User: The target is a helix-hairpin-helix DNA-binding motif class 1 domain-containing protein from Gammaproteobacteria. How does this starting nanobody sit on it?

Target: MKQLLTCLMFALSLVLAPTAWSADDSATPEAAQAQTIQVNINTADAKTLAEKLEGVGPSKAAAIIEYRDDHGAFRAPDDLIKVKGIGSATLKKNRDRIKV

Nanobody: EVQLVESGGGLVQPGGSLRLSCAASGFDFFFYFMSWVRQAPGKGLEWIGRINLLGKTYYNPSLKSLVTISRDNSKNTLYLQMNSLRAEDTATYYCARGKGSGGVASIGLEGLDYWGQGTTVTVSS

Reply: It covers a mostly helical surface. Its CDR1 residues Phe30, Phe31 and Phe33 and CDR2 residues Leu53 and Leu54 lie on a largely nonpolar patch that includes target Ala46, Ala50, Pro58, Ala62 and Ile65. Binder Arg50 and Lys56 form salt bridges with target Asp69 and Asp70, while CDR3 reaches target Thr43, Arg68 and Gly72.

Numbering is sequential along each chain, with no antibody scheme. Every structure and binding effect described here is computed rather than measured.

User: What does the first step, Leu53Tyr, do?

Reply: It gives a predicted loss against the parent sequence, meaning the best design so far. Leu53 in CDR2 rests on target Ala62, while the tyrosine variant cannot be placed reliably. The larger ring may not fit against that helix.

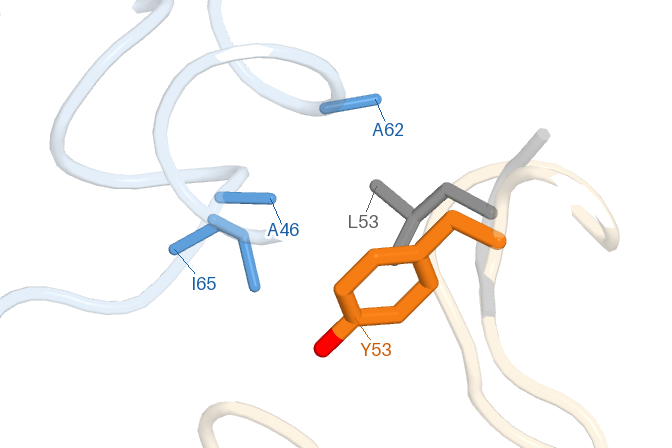
Leu53Tyr near target Ala46, Ala62 and Ile65, with the old side chain gray, the new one orange and target residues blue. Dashes in these pictures mark polar contacts in a single prediction; the discussion ignores those that don't recur across predictions.

User: And Arg50Thr?

Reply: Predicted affinity is lower. Arg50 in CDR2 pairs with target Asp69. The variant's pose is uncertain, but a short, neutral threonine cannot supply that salt bridge, which may explain the loss.

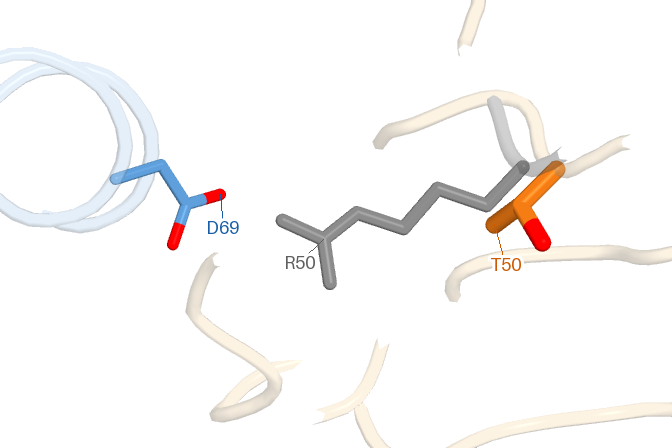
Arg50Thr beside target Asp69.

User: What about Phe30Tyr in CDR1?

Reply: It underperforms in silico. Phe30 lies against target Pro58, and no dependable pose emerges with tyrosine. The added hydroxyl may be poorly suited to a nonpolar contact.

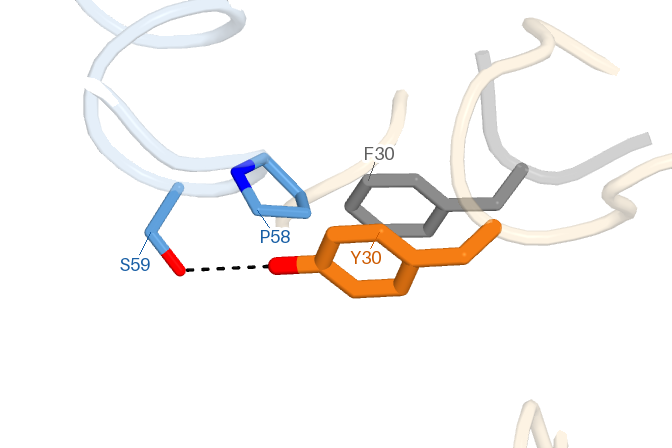
Phe30Tyr with target Pro58 and Ser59.

User: How does Ser101Thr fare?

Reply: It is a predicted gain and becomes the parent sequence. Both residues at this CDR3 position make a backbone hydrogen bond with target Arg68, but serine's contact with target Thr43 drops away. The contacts don't explain the gain, though threonine's branched side chain might steady the loop.

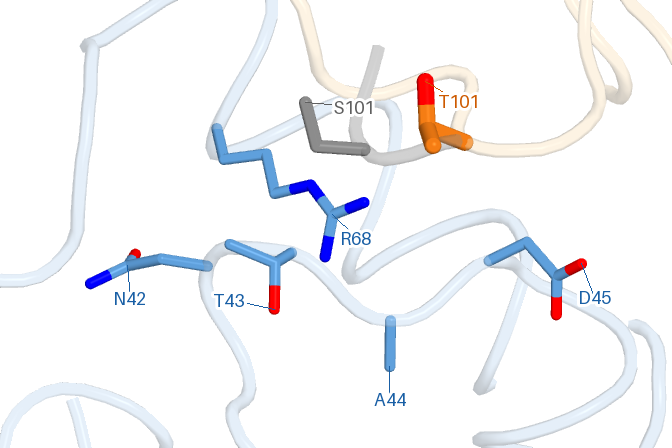
Ser101Thr among target Asn42, Thr43, Ala44, Asp45 and Arg68.

User: And Thr101Asp at the same position?

Reply: By the model, it is far less likely to bind. Threonine holds the backbone bond to target Arg68, whereas aspartate leaves the complex unresolved. A charge may be hard to accommodate here.

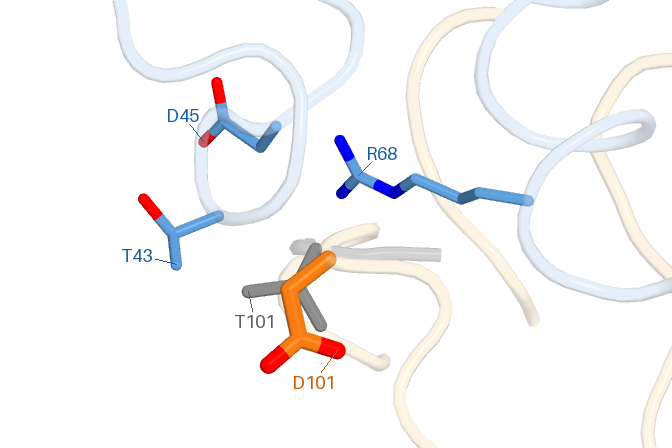
Thr101Asp near target Thr43, Asp45 and Arg68.

User: What does Phe30Tyr do now that Thr101 is present?

Reply: It again gives a predicted loss. Phe30 now touches target Ala62 as well as Pro58, and the tyrosine variant still has no trustworthy placement. The repeat suggests this spot prefers a ring without a hydroxyl.

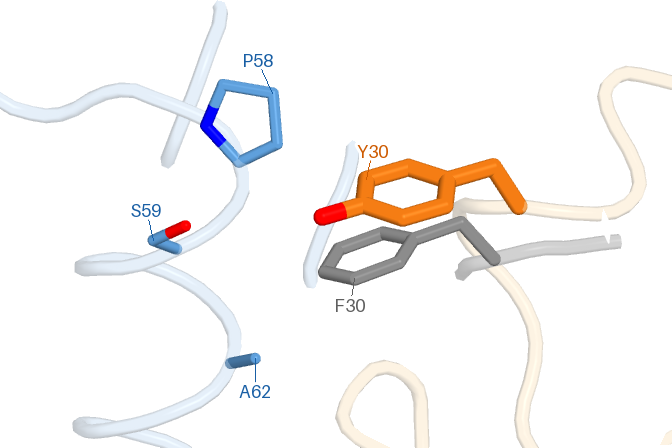
Phe30Tyr with target Pro58, Ser59 and Ala62.

User: What comes of Asp28Glu?

Reply: Predicted affinity is higher, and the swap is carried forward with Thr101. Asp28 in CDR1 has no lasting target contact, but Glu28 forms a salt bridge with target Lys47. The extra methylene probably brings the same negative charge within reach.

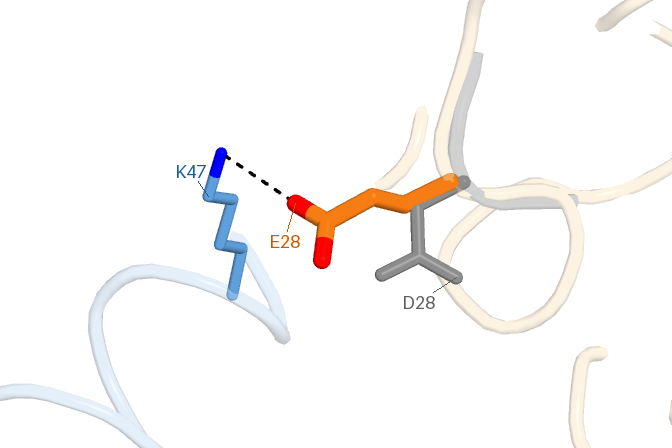
Asp28Glu beside target Lys47.

User: How about Thr101Lys?

Reply: The predicted loss is large. Thr101 now rests against target Asp45 while keeping its bond to target Arg68, and the lysine variant finds no convincing pose. Since both charges fare badly, repulsion by Asp45 cannot be the whole explanation. The site seems to favor something small and neutral.

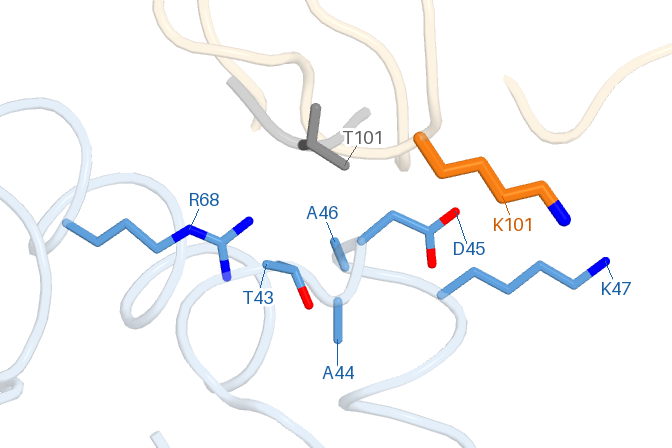
Thr101Lys laid onto the earlier design's pose, with target Thr43 through Lys47 and Arg68.

User: What happens with Phe31Glu?

Reply: It underperforms badly in silico. Phe31 in CDR1 spans target Ala46, Lys47, Ala50 and Pro58, and with glutamate the binder's position is uncertain. Even with that lysine nearby, a carboxylate is probably a poor substitute for a broad hydrophobic ring.

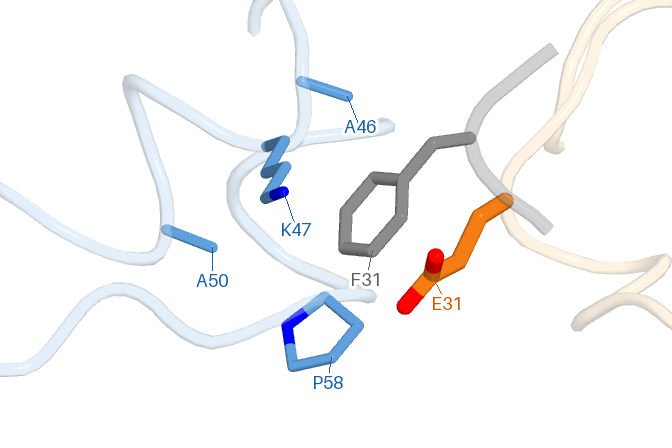
Phe31Glu among target Ala46, Lys47, Ala50 and Pro58.

User: And Lys99Pro in CDR3?

Reply: This step outperforms the parent sequence in silico and is kept. Neither residue has a steady hold on the target. Next door, however, binder Gly100 gains a backbone-to-backbone hydrogen bond with target Ala46, while binder Arg50 loses its salt bridge to target Asp69. Proline restricts the backbone, so it may shape the loop in a way that outweighs the lost bridge.

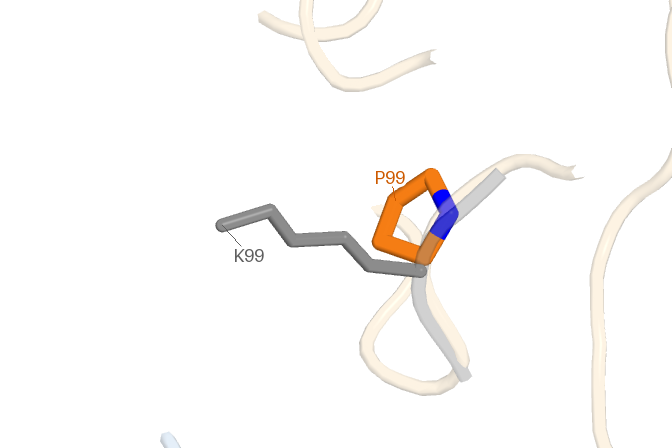
Lys99Pro, with the old binder laid onto the new pose and no target residue close enough to draw.

User: What does Leu54His do?

Reply: Predicted affinity is much lower. Leu54 in CDR2 sits on target Ala62, and the histidine variant has no well-defined pose. A polar ring probably matches alanine's methyl group less well than leucine does.

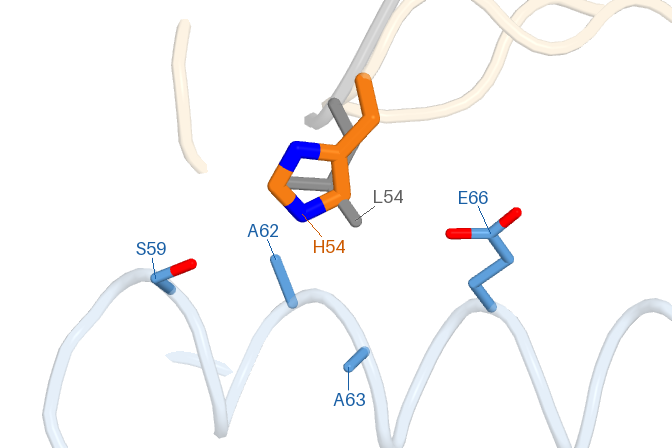
Leu54His near target Ser59, Ala62, Ala63 and Glu66.

User: How does Gly102Val compare?

Reply: It brings a large predicted loss. Gly102 in CDR3 only grazes target Ile65 and Asp69, yet valine leaves the binding arrangement in doubt. There may be no room for a side chain, or the loop may need backbone angles that valine disfavors.

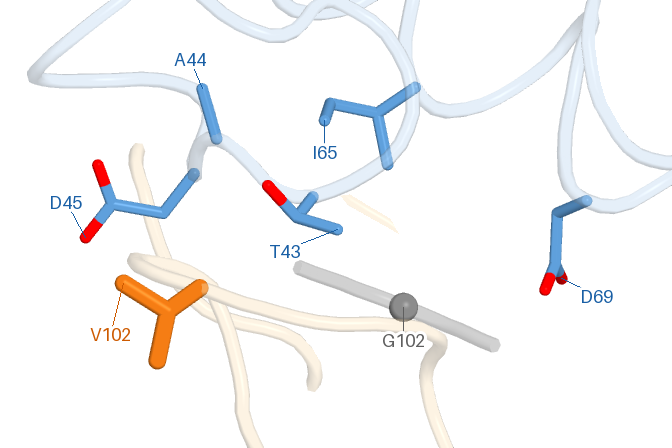
Gly102Val laid onto the earlier design's pose, with target Thr43, Ala44, Asp45, Ile65 and Asp69.

User: And Phe33Trp?

Reply: That variant is much less likely to bind, by the model. Phe33 in CDR1 leans on target Ile65, while tryptophan yields no reliable complex. Both are aromatic, so the added bulk is a plausible cause.

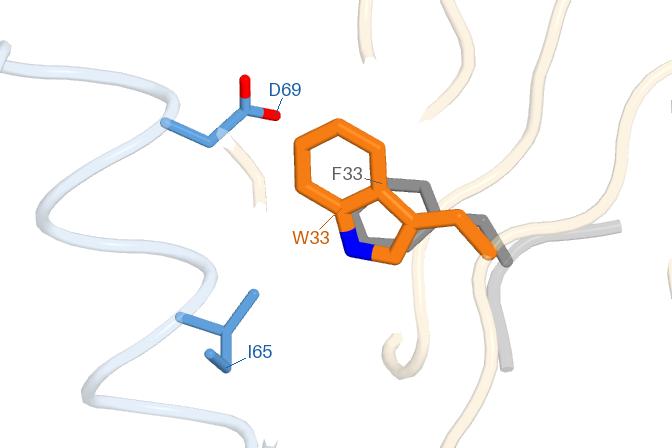
Phe33Trp beside target Ile65 and Asp69.

User: What about Phe31Tyr?

Reply: Predicted affinity is about the same, so the parent sequence keeps Phe31. Tyrosine covers the same target residues, Ala46, Lys47, Ala50 and Pro58, and binder Arg50 regains its bridge to target Asp69 with no net benefit. Set beside glutamate, this suggests that the ring matters here and a hydroxyl is tolerated.

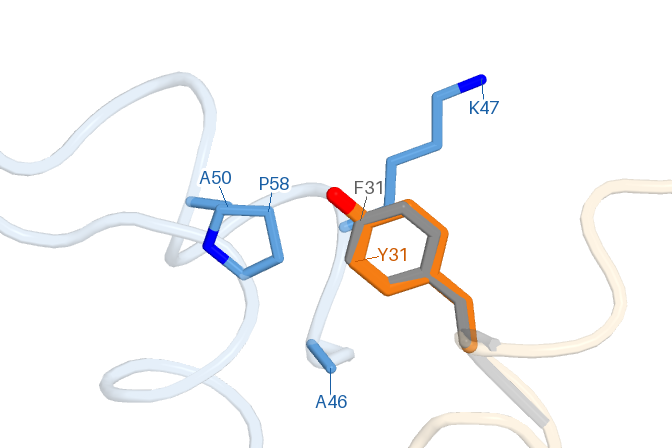
Phe31Tyr among target Ala46, Lys47, Ala50 and Pro58.

User: How does Thr101Glu fare?

Reply: In silico, it underperforms by a wide margin. Threonine's contact with target Asp45 and bond to target Arg68 give way to an uncertain pose. Like aspartate and lysine, glutamate points to a snug site that resists charged side chains.

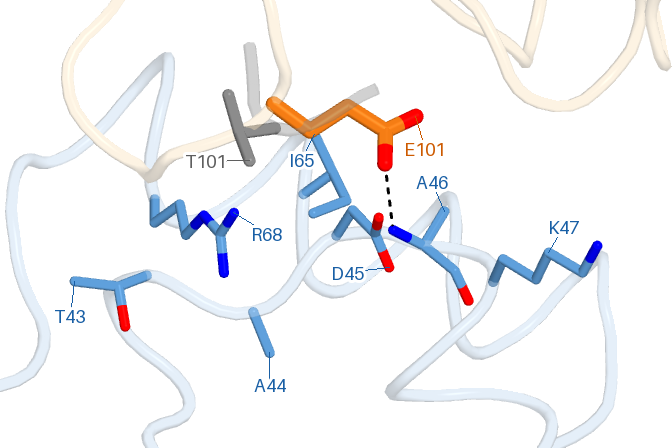
Thr101Glu with target Thr43 through Lys47, Ile65 and Arg68.

User: What comes of Asn52Tyr?

Reply: The result is a predicted loss. Asn52 in CDR2 hydrogen-bonds to target Glu66. Tyrosine only presses against that residue, as binder Lys56 now does too. The added packing apparently fails to make up for the carboxylate's lost polar partner.

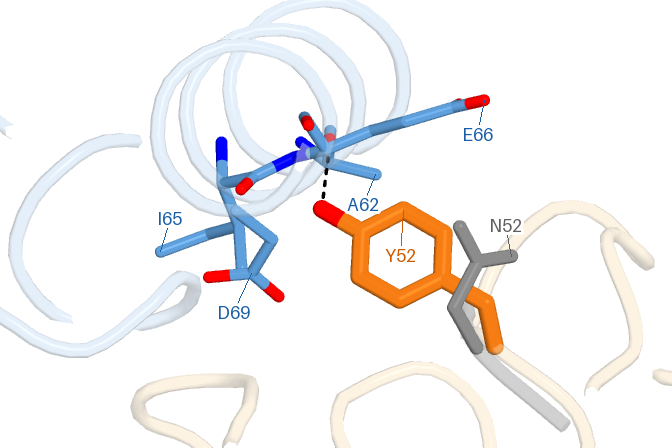
Asn52Tyr near target Ala62, Ile65, Glu66 and Asp69.

User: And Leu109Ile?

Reply: It is more likely to bind, by the model, and joins the parent sequence. Neither side chain at this CDR3 position touches the target consistently, so the contacts offer no explanation. An indirect effect on loop shape is possible.

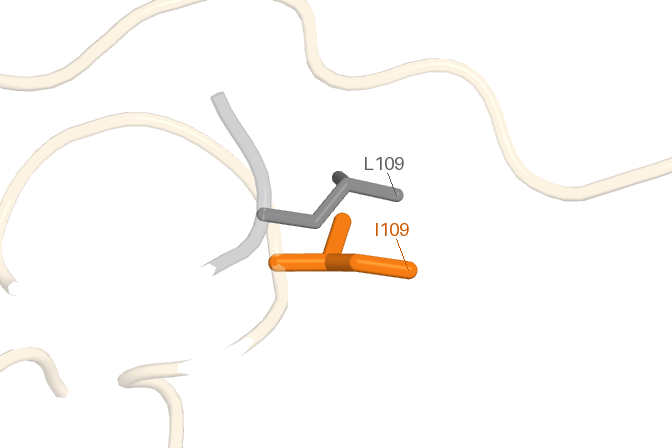
Leu109Ile, with no target residue near enough to draw.

User: Which design is best overall?

Reply: The one carrying Asp28Glu/Lys99Pro/Ser101Thr/Leu109Ile. Its predicted affinity is far higher than the starting design's, and its interface is modelled with confidence.

Sequence: EVQLVESGGGLVQPGGSLRLSCAASGFEFFFYFMSWVRQAPGKGLEWIGRINLLGKTYYNPSLKSLVTISRDNSKNTLYLQMNSLRAEDTATYYCARGPGTGGVASIGIEGLDYWGQGTTVTVSS

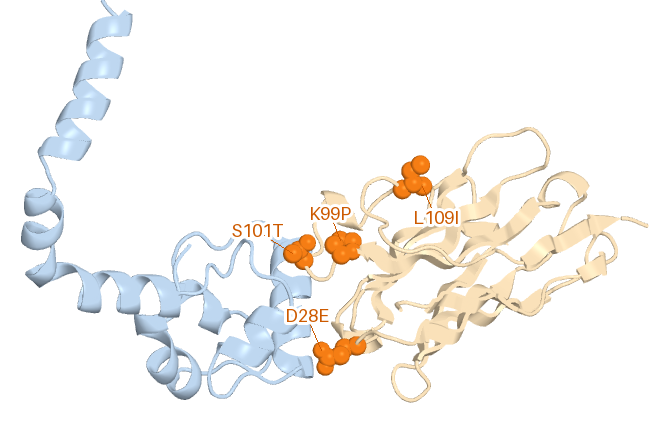
The whole final complex, with the target pale blue, the binder pale orange and side chains that differ from the start as orange spheres.

User: So what does this target want from a binder?

Reply: The predictions favor a closely fitted hydrophobic center. That means phenylalanine or tyrosine at binder position 31 over target Ala46, Lys47, Ala50 and Pro58, with binder Phe30 on target Pro58 and Ala62, Phe33 on target Ile65, and Leu53 and Leu54 on target Ala62.

Around it, they favor polar partners with enough reach: binder Glu28 for target Lys47, Asn52 for target Glu66 and Lys56 for target Asp70. Binder Arg50 is preferred to threonine in the starting design, although its salt bridge is absent from the final one.

CDR3 works largely through backbone hydrogen bonds, joining binder Gly100, Thr101 and Gly103 to target Ala46, Arg68 and Asp69, respectively. Binder Pro99 and Ile109 seem to help indirectly.

On the binder, the predictions disfavor charge at 101, glutamate at 31, valine in place of Gly102, histidine at 54, tryptophan at 33, and tyrosine at 30, 52 or 53.